# Minibinder variants against Corynebacterium ferrous iron transport protein A

Target sequence: MVEQSGSGDVGHPDPVPLYSLKAGSGGVMVRAGSEPRLRRRLAELGFRNGSRIEVVQTCSGGARIVRIGQSRYALDKRTATDIYVG

Starting binder: MKKKRPVAIYDEDDKLLAEMYMAIEKGDHMKIVVSNGPILFNKYNIKSIEEKEDEKGIYYRLTVELEQ

Predicted complex (target, then binder):
């Protein structure tokens, strides 16, 4: 839902890896990494462009716990680096 | 806030799939996604969570099964 109508959301910052977000932060998935089959595989697992992803926990070693809808996922570092949010 | 602990994740053949450091409790049912190469990764369901203790403290042993 878009509720802003002014300068509060000016511009379109470059998407960032999910890995870089802090716990409590989130974003909307806008792309996967560069591998063509990765996007399809992630979509099959529930990580589609347009999915709202909330980071629940960041972990040393790079793992992330995220929430999408009613489901929680523990993602290894590689997967968390390959999902981009905006 | 729950304490983060070492977590060792095994498949049903007792093969170590991954090690993570995260907060987890008995009864947790989140899904585990592990990369197995540049274009391959698998999603697993948690089958069991066992709390263990050794000289380094409390850790968790997860047994997972591949989600089809």
């Amino acid at each position: 839902m878009v509720e802003q109508s002014g300068s509060g959301d000016v511009g379109h910052p470059d998407p960032v890896p999910l890995y870089s977000l802090k716990a409590g932060s989130g974003g909307v998935m806008v792309r996967a990494g560069s591998e063509p089959r990765l996007r399809r595989r992630l979509a099959e697992l529930g990580f589609r462009n347009g999915s709202r992803i909330e980071v629940v926990q960041t972990c040393s070693g790079g793992a992330r716990i995220v929430r999408i809808g009613q489901s929680r996922y523990a993602l290894d570092k590689r997967t968390a680096t390959d999902i981009y949010v905006g | 806030m729950k304490k983060k602990r070492p977590v060792a994740i095994y498949d049903e053949d007792d093969k170590l799939l991954a090690e993570m450091y995260m907060a987890i409790e008995k009864g947790d049912h989140m899904k585990i996604v592990v990369s197995n190469g540049p274009i391959l990764f698998n999603k697993y369901n948690i089958k069991s969570i066992e709390e263990k203790e050794d000289e380094k403290g409390i850790y968790y042993r997860l047994t997972v099964e591949l989600e089809q």

All structures and binding outcomes here are computed predictions, not measurements.

## The strand edge and the helical patch

The first variant combines K4V, M22V and M30R, replacing binder residues that contact target Gln57 and Thr58, Ile65 and Ala74, and Ile65 and Arg72, respectively. Predicted affinity falls sharply relative to the parent, the best design at each stage. No reliable pose emerges, so the loss cannot be traced to one mutation.

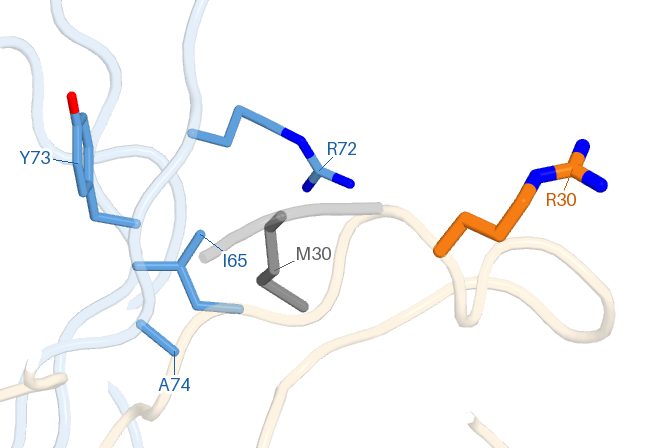
M30R overlaid on the parent's pose near target Ile65, Arg72, Tyr73 and Ala74, with the old side chain gray, the new one orange and target residues blue. Only one of the repeated predictions is pictured each time, with dashes for its possible hydrogen bonds; some don't hold up in repeat predictions, and the text doesn't count them.

M22L, V34R and F41A alter binder Met22, Val34, which grazes target Asp76, and Phe41, which lies against target Leu38, Arg41, Leu42 and Leu45. The variant ranks far worse and cannot be placed with confidence. Stripping a large side chain from this leucine-rich helical patch is one plausible cause.

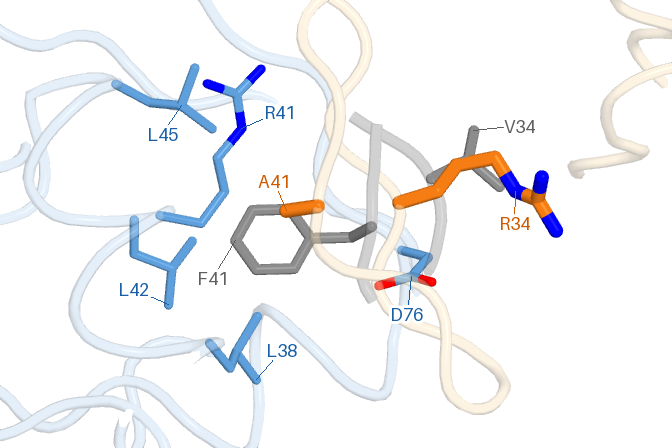
F41A and V34R with target Leu38, Arg41, Leu42, Leu45 and Asp76.

F41L alone replaces the binder's ring on that patch with a branched aliphatic group. Predicted affinity increases greatly, and the variant becomes the parent. Binder Leu41 keeps the same neighbors and adds a backbone hydrogen bond to target Arg41, while binder Gln68 now reaches target Arg41, Glu44 and Leu45. Leucine probably lets the binder settle more closely while still covering the hydrophobic surface.

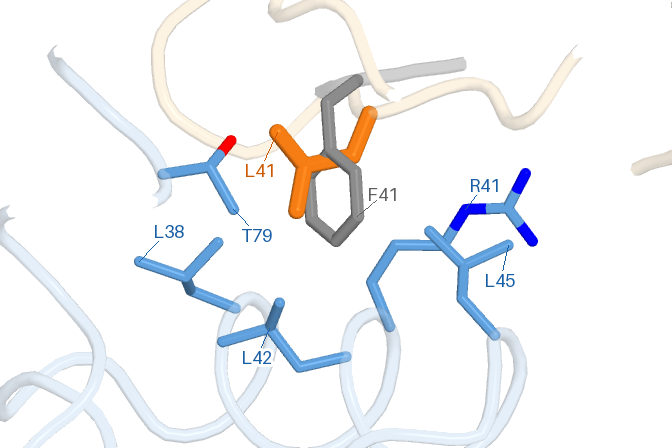
F41L with target Leu38, Arg41, Leu42 and Leu45.

K4T and A23I change binder residues beside target Gln57, while V33F enlarges a valine resting on target Phe47 and Leu75. This combination is predicted to bind worse. Binder Phe33 also reaches target Leu45 and Tyr73 but loses the backbone hydrogen bond to Asp76, and binder Thr4 lacks the bond to target Thr58. The ring may disturb the pairing between binder and target strands, although its effect is not isolated.

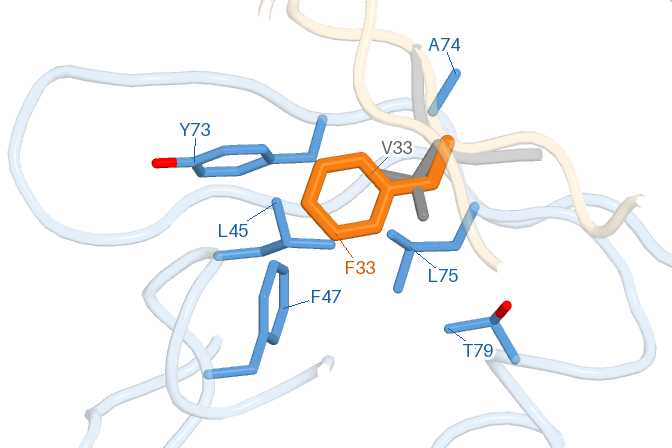
V33F with target Leu45, Phe47, Tyr73 and Leu75.

M22I, V33I and P38I place isoleucine at binder Met22, Val33 and Pro38, whose partners include target Ile65, Leu75 and Arg78, respectively. A large decrease in predicted affinity follows. Binder Ile22 loses target Ala74, binder Ile33 trades target Phe47 for Leu45 and Tyr73, and binder Ile38 loses the backbone bond to target Arg78. Binder Gln68 also disengages, suggesting a broadly poorer fit.

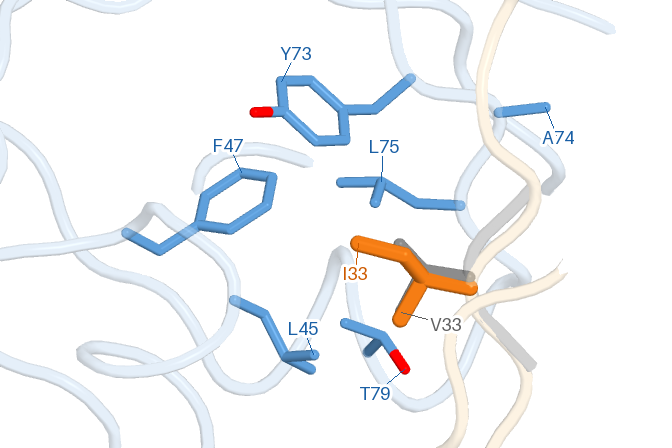
V33I with target Leu45, Phe47, Tyr73 and Leu75.

## Around target Asp76, Ser60 and Leu45

V34E puts a carboxylate where the binder's valine lightly touches target Asp76. The variant ranks far worse, with no dependable pose. Repulsion between the two acidic side chains is a likely explanation.

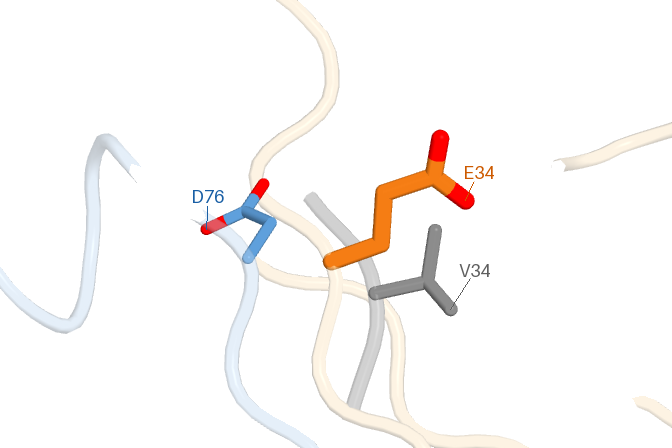
V34E with target Asp76.

Y21T shortens a binder tyrosine that only brushes target Cys59 and Ser60. Predicted affinity is essentially unchanged, and the parent is kept. The threonine forms a hydrogen bond with target Ser60, which may gain little over bonding to water.

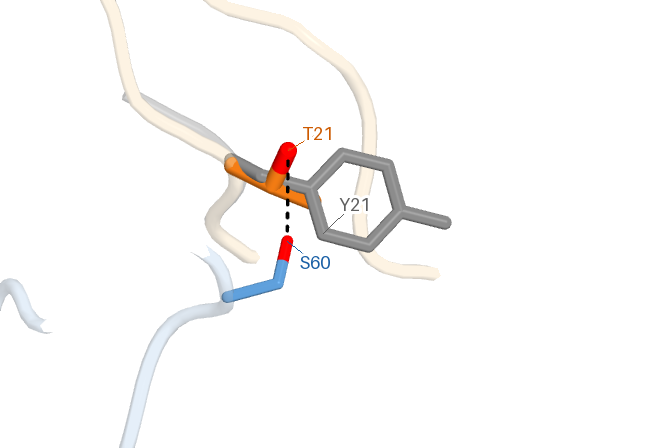
Y21T with target Ser60.

K43S removes a binder lysine that lies against target Leu45 and Tyr73 and bonds to the Leu45 backbone. Predicted affinity decreases. Serine still touches target Leu45, but the hydrogen bond and Tyr73 contact disappear, and binder Leu41 loses Leu45. A small polar group probably offers too little hydrophobic surface here.

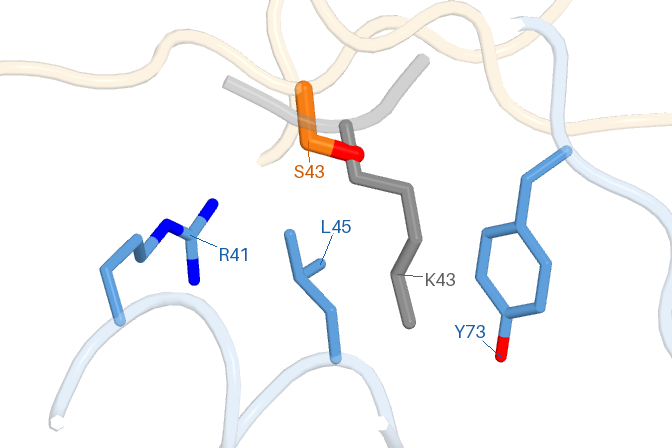
K43S with target Arg41, Leu45 and Tyr73.

M20L exchanges the binder methionine that rests on target Ala63 and Asp76. The result ranks far below the parent. Leucine retains only Ala63, and binder Val33 and Lys43 lose target Phe47 and Tyr73, respectively. Methionine's flexible, unbranched chain may fit where a branched one shifts the interface.

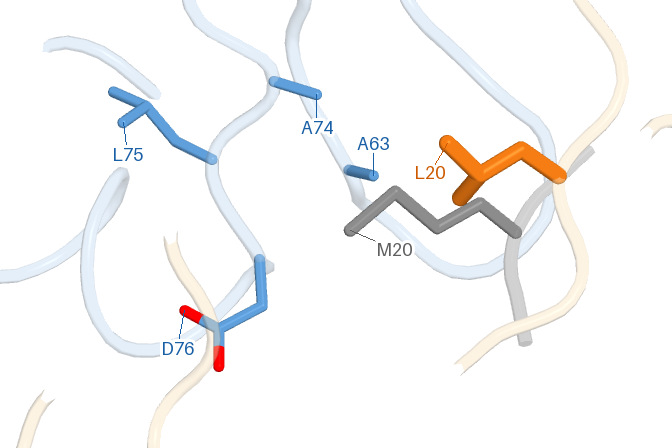
M20L with target Ala63, Ala74, Leu75 and Asp76.

## Charged residues along the paired strands

D28W replaces the binder aspartate that forms a salt bridge with target Arg72. Predicted affinity falls steeply. Tryptophan leans on target Ile65 instead, and binder Gln68 loses its contacts with target Glu44 and Leu45. The new hydrophobic contact apparently cannot make up for the charge pair.

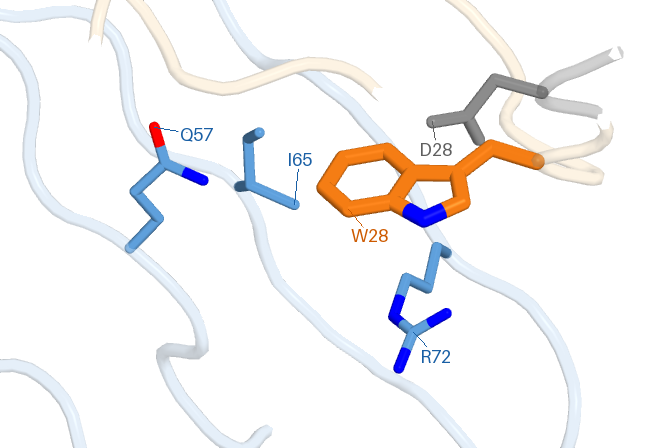
D28W with target Gln57, Ile65 and Arg72.

D28Q, S35E and I39D change that same aspartate, binder Ser35, which bonds to target Asp76, and binder Ile39, which touches target Arg37. The variant is predicted to bind far worse, and its placement is uncertain. Losing the salt bridge and adding acids near target Asp76 and Glu35 could each contribute.

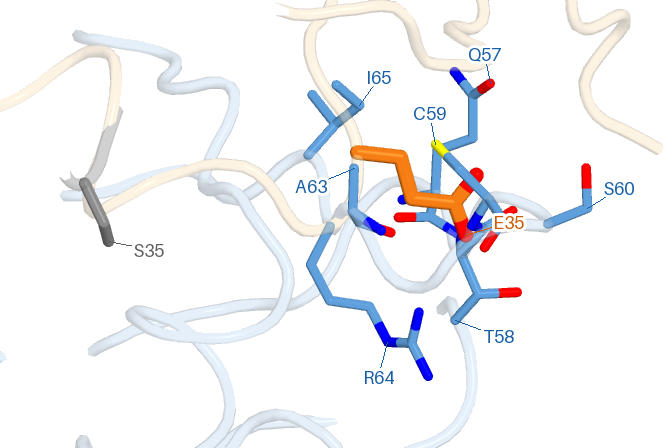
S35E overlaid on the parent's pose, with target residues including Gln57, Ser60, Ala63 and Ile65.

D28G, K31I and V33S alter the binder's partner for target Arg72 along with binder Lys31 and Val33, which pair with the target strand and touch its Tyr73 and Leu75, respectively. Predicted affinity decreases greatly, and no trustworthy complex is modelled. The lost charge and the lost hydrophobic side chain at position 33 are both reasonable suspects.

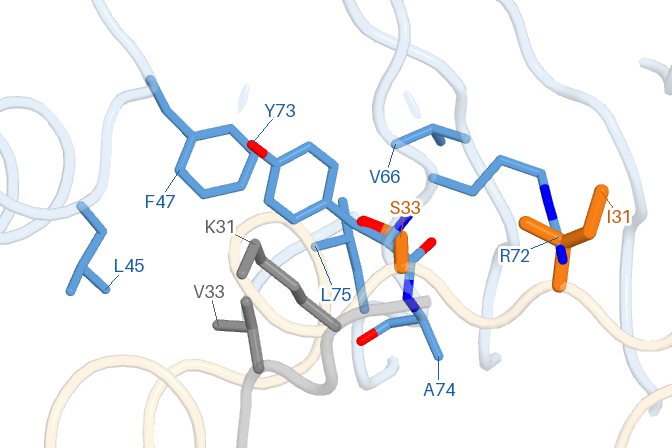
K31I and V33S overlaid on the parent's pose near target Phe47, Arg72, Tyr73 and Leu75.

V34A trims the binder valine that skims target Asp76. It ranks worse than the parent. Alanine sits against Asp76, while binder Ser35 swaps a hydrogen bond to that residue for one to target Arg78. This shift, or alanine's weaker preference for strands, may account for the decline.

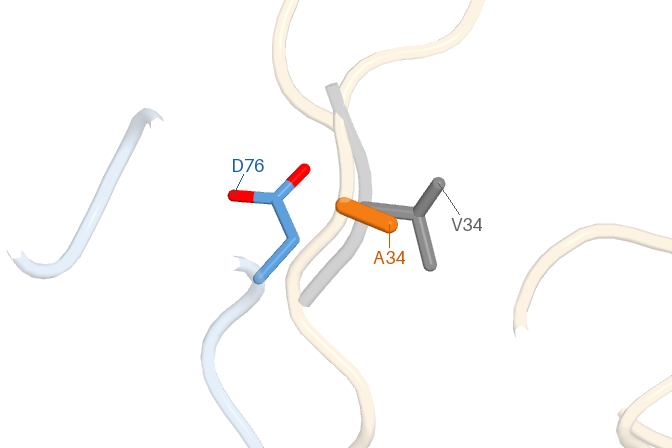
V34A with target Asp76.

## The rim of the interface

Y21E, V34L and I39K modify binder residues that lightly touch target Ser60, graze target Asp76 and rest on target Arg37, respectively. Predicted affinity rises, and all three mutations pass into the new parent. Binder Glu21 hydrogen-bonds to target Ser60, and the leucine still only grazes Asp76. Binder Lys39 bonds through its backbone to target Arg41, despite bringing like charges together. The new bonds may help, but no single mutation can be credited.

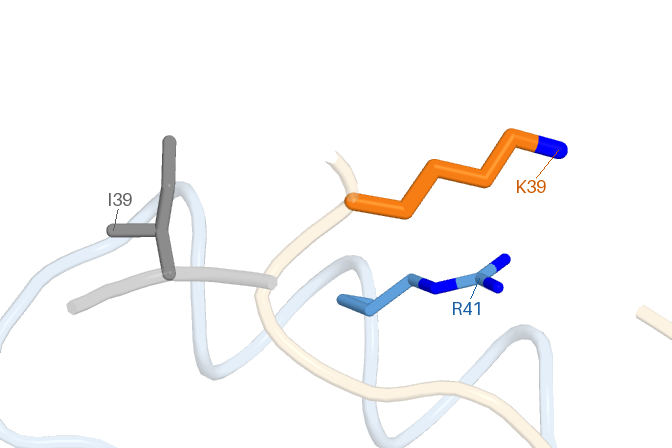
I39K beside target Arg41, with the old binder overlaid on the new pose.

K15E reverses the charge of a binder loop residue with no consistent target contact. The ranking holds about level, and the mutation is not retained. Glutamate also stays clear of the target, which probably explains the tolerance, although binder Ser35 gains a hydrogen bond to target Thr79.

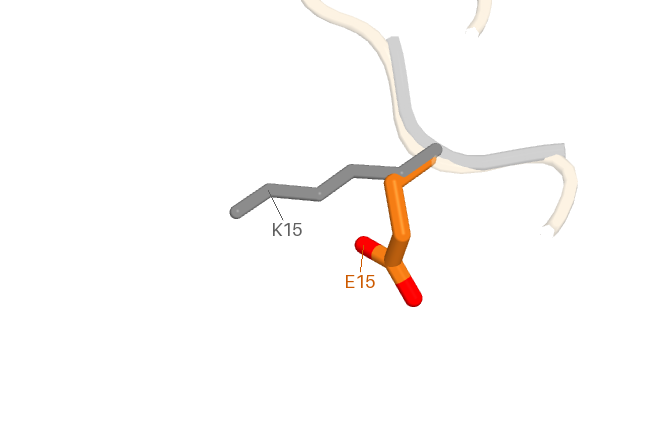
K15E, with no target residue near enough to be drawn.

## Around target Tyr73 and Arg41

K31V, K39W and Q68W replace binder Lys31, on target Tyr73, and binder Lys39 and Gln68, both backbone-bonded to target Arg41. Predicted affinity stays about the same, so the parent stands. The valine preserves the strand pairing and Tyr73 contact, binder Trp39 meets target Glu35, and binder Trp68 covers target Arg41, Glu44 and Leu45. The added packing may be offset by lost hydrogen bonds to Arg41.

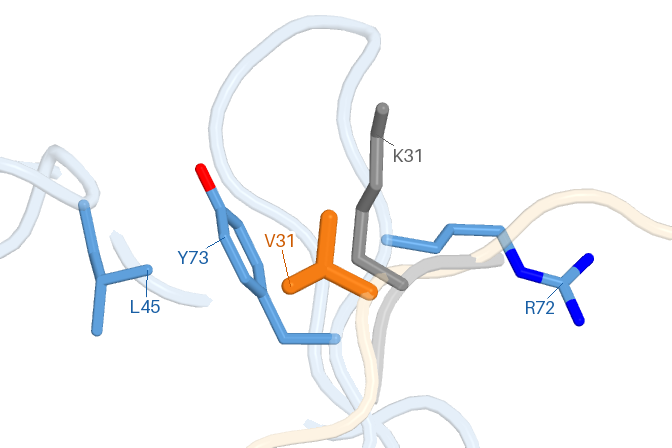
K31V with target Leu45, Arg72 and Tyr73.

K31H changes only the binder lysine that touches target Tyr73 and pairs with the backbone of target Arg72 and Ala74. The variant ranks alongside the parent and is not carried forward. Histidine keeps all these contacts, suggesting that the backbone matters more here than the side chain's identity.

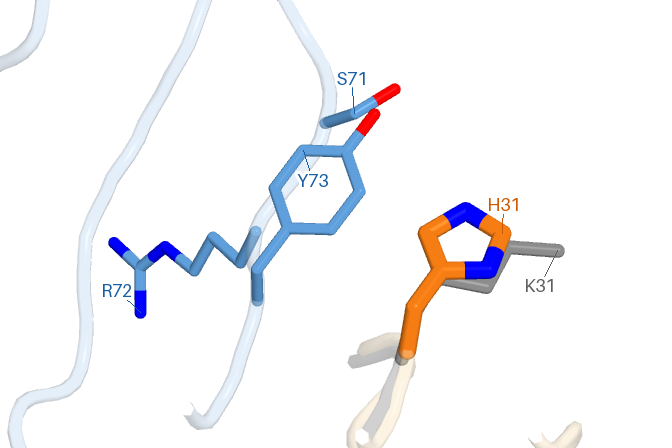
K31H with target Ser71, Arg72 and Tyr73.

K43V substitutes valine for the binder lysine that contacts target Leu45 and Tyr73. Predicted affinity increases, and the mutation is kept. Binder Val43 nestles against target Arg41 and Leu45 without the lysine's hydrogen bond. Since serine fares worse here, the gain probably reflects compact hydrophobic packing, perhaps aided by removing a positive charge near target Arg41.

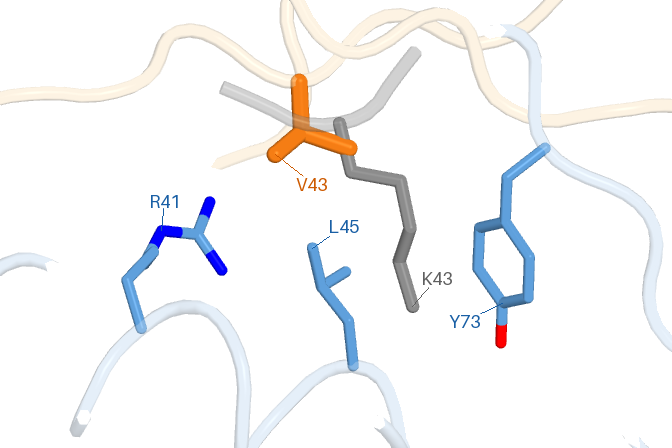
K43V with target Arg41, Leu45 and Tyr73.

## The whole interface

The best design carries Y21E, V34L, I39K, F41L and K43V, and is predicted to bind far better than the start, with a confidently modelled interface.

Its sequence: MKKKRPVAIYDEDDKLLAEMEMAIEKGDHMKIVLSNGPKLLNVYNIKSIEEKEDEKGIYYRLTVELEQ

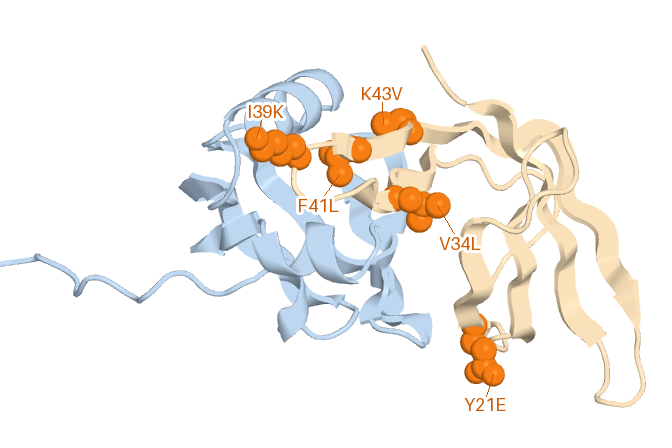
The final complex, with the target pale blue, the binder pale orange and side chains that differ from the start as orange spheres.

The predictions favor a binder strand whose residues 31, 33 and 35 make backbone hydrogen bonds along target Arg72, Ala74 and Asp76. Position 31 accepts lysine, histidine or, in combination, valine. Valine appears to suit position 33, although its replacements all come with other mutations. On the target's helical patch, moderately sized aliphatic groups are preferred: leucine over phenylalanine at binder position 41, and valine over lysine or serine at 43.

They also favor keeping binder Met20 against target Ala63 and binder Asp28 paired with target Arg72. Binder Met22 and Met30 cover target Ile65, though neither is varied alone. Positions 21 and 39 tolerate varied side chains, while 34 does best with valine or leucine. The changes to avoid, on these predictions, are an acid beside target Asp76, loss of the salt bridge, leucine at binder position 20, and very small side chains at 34 or 43.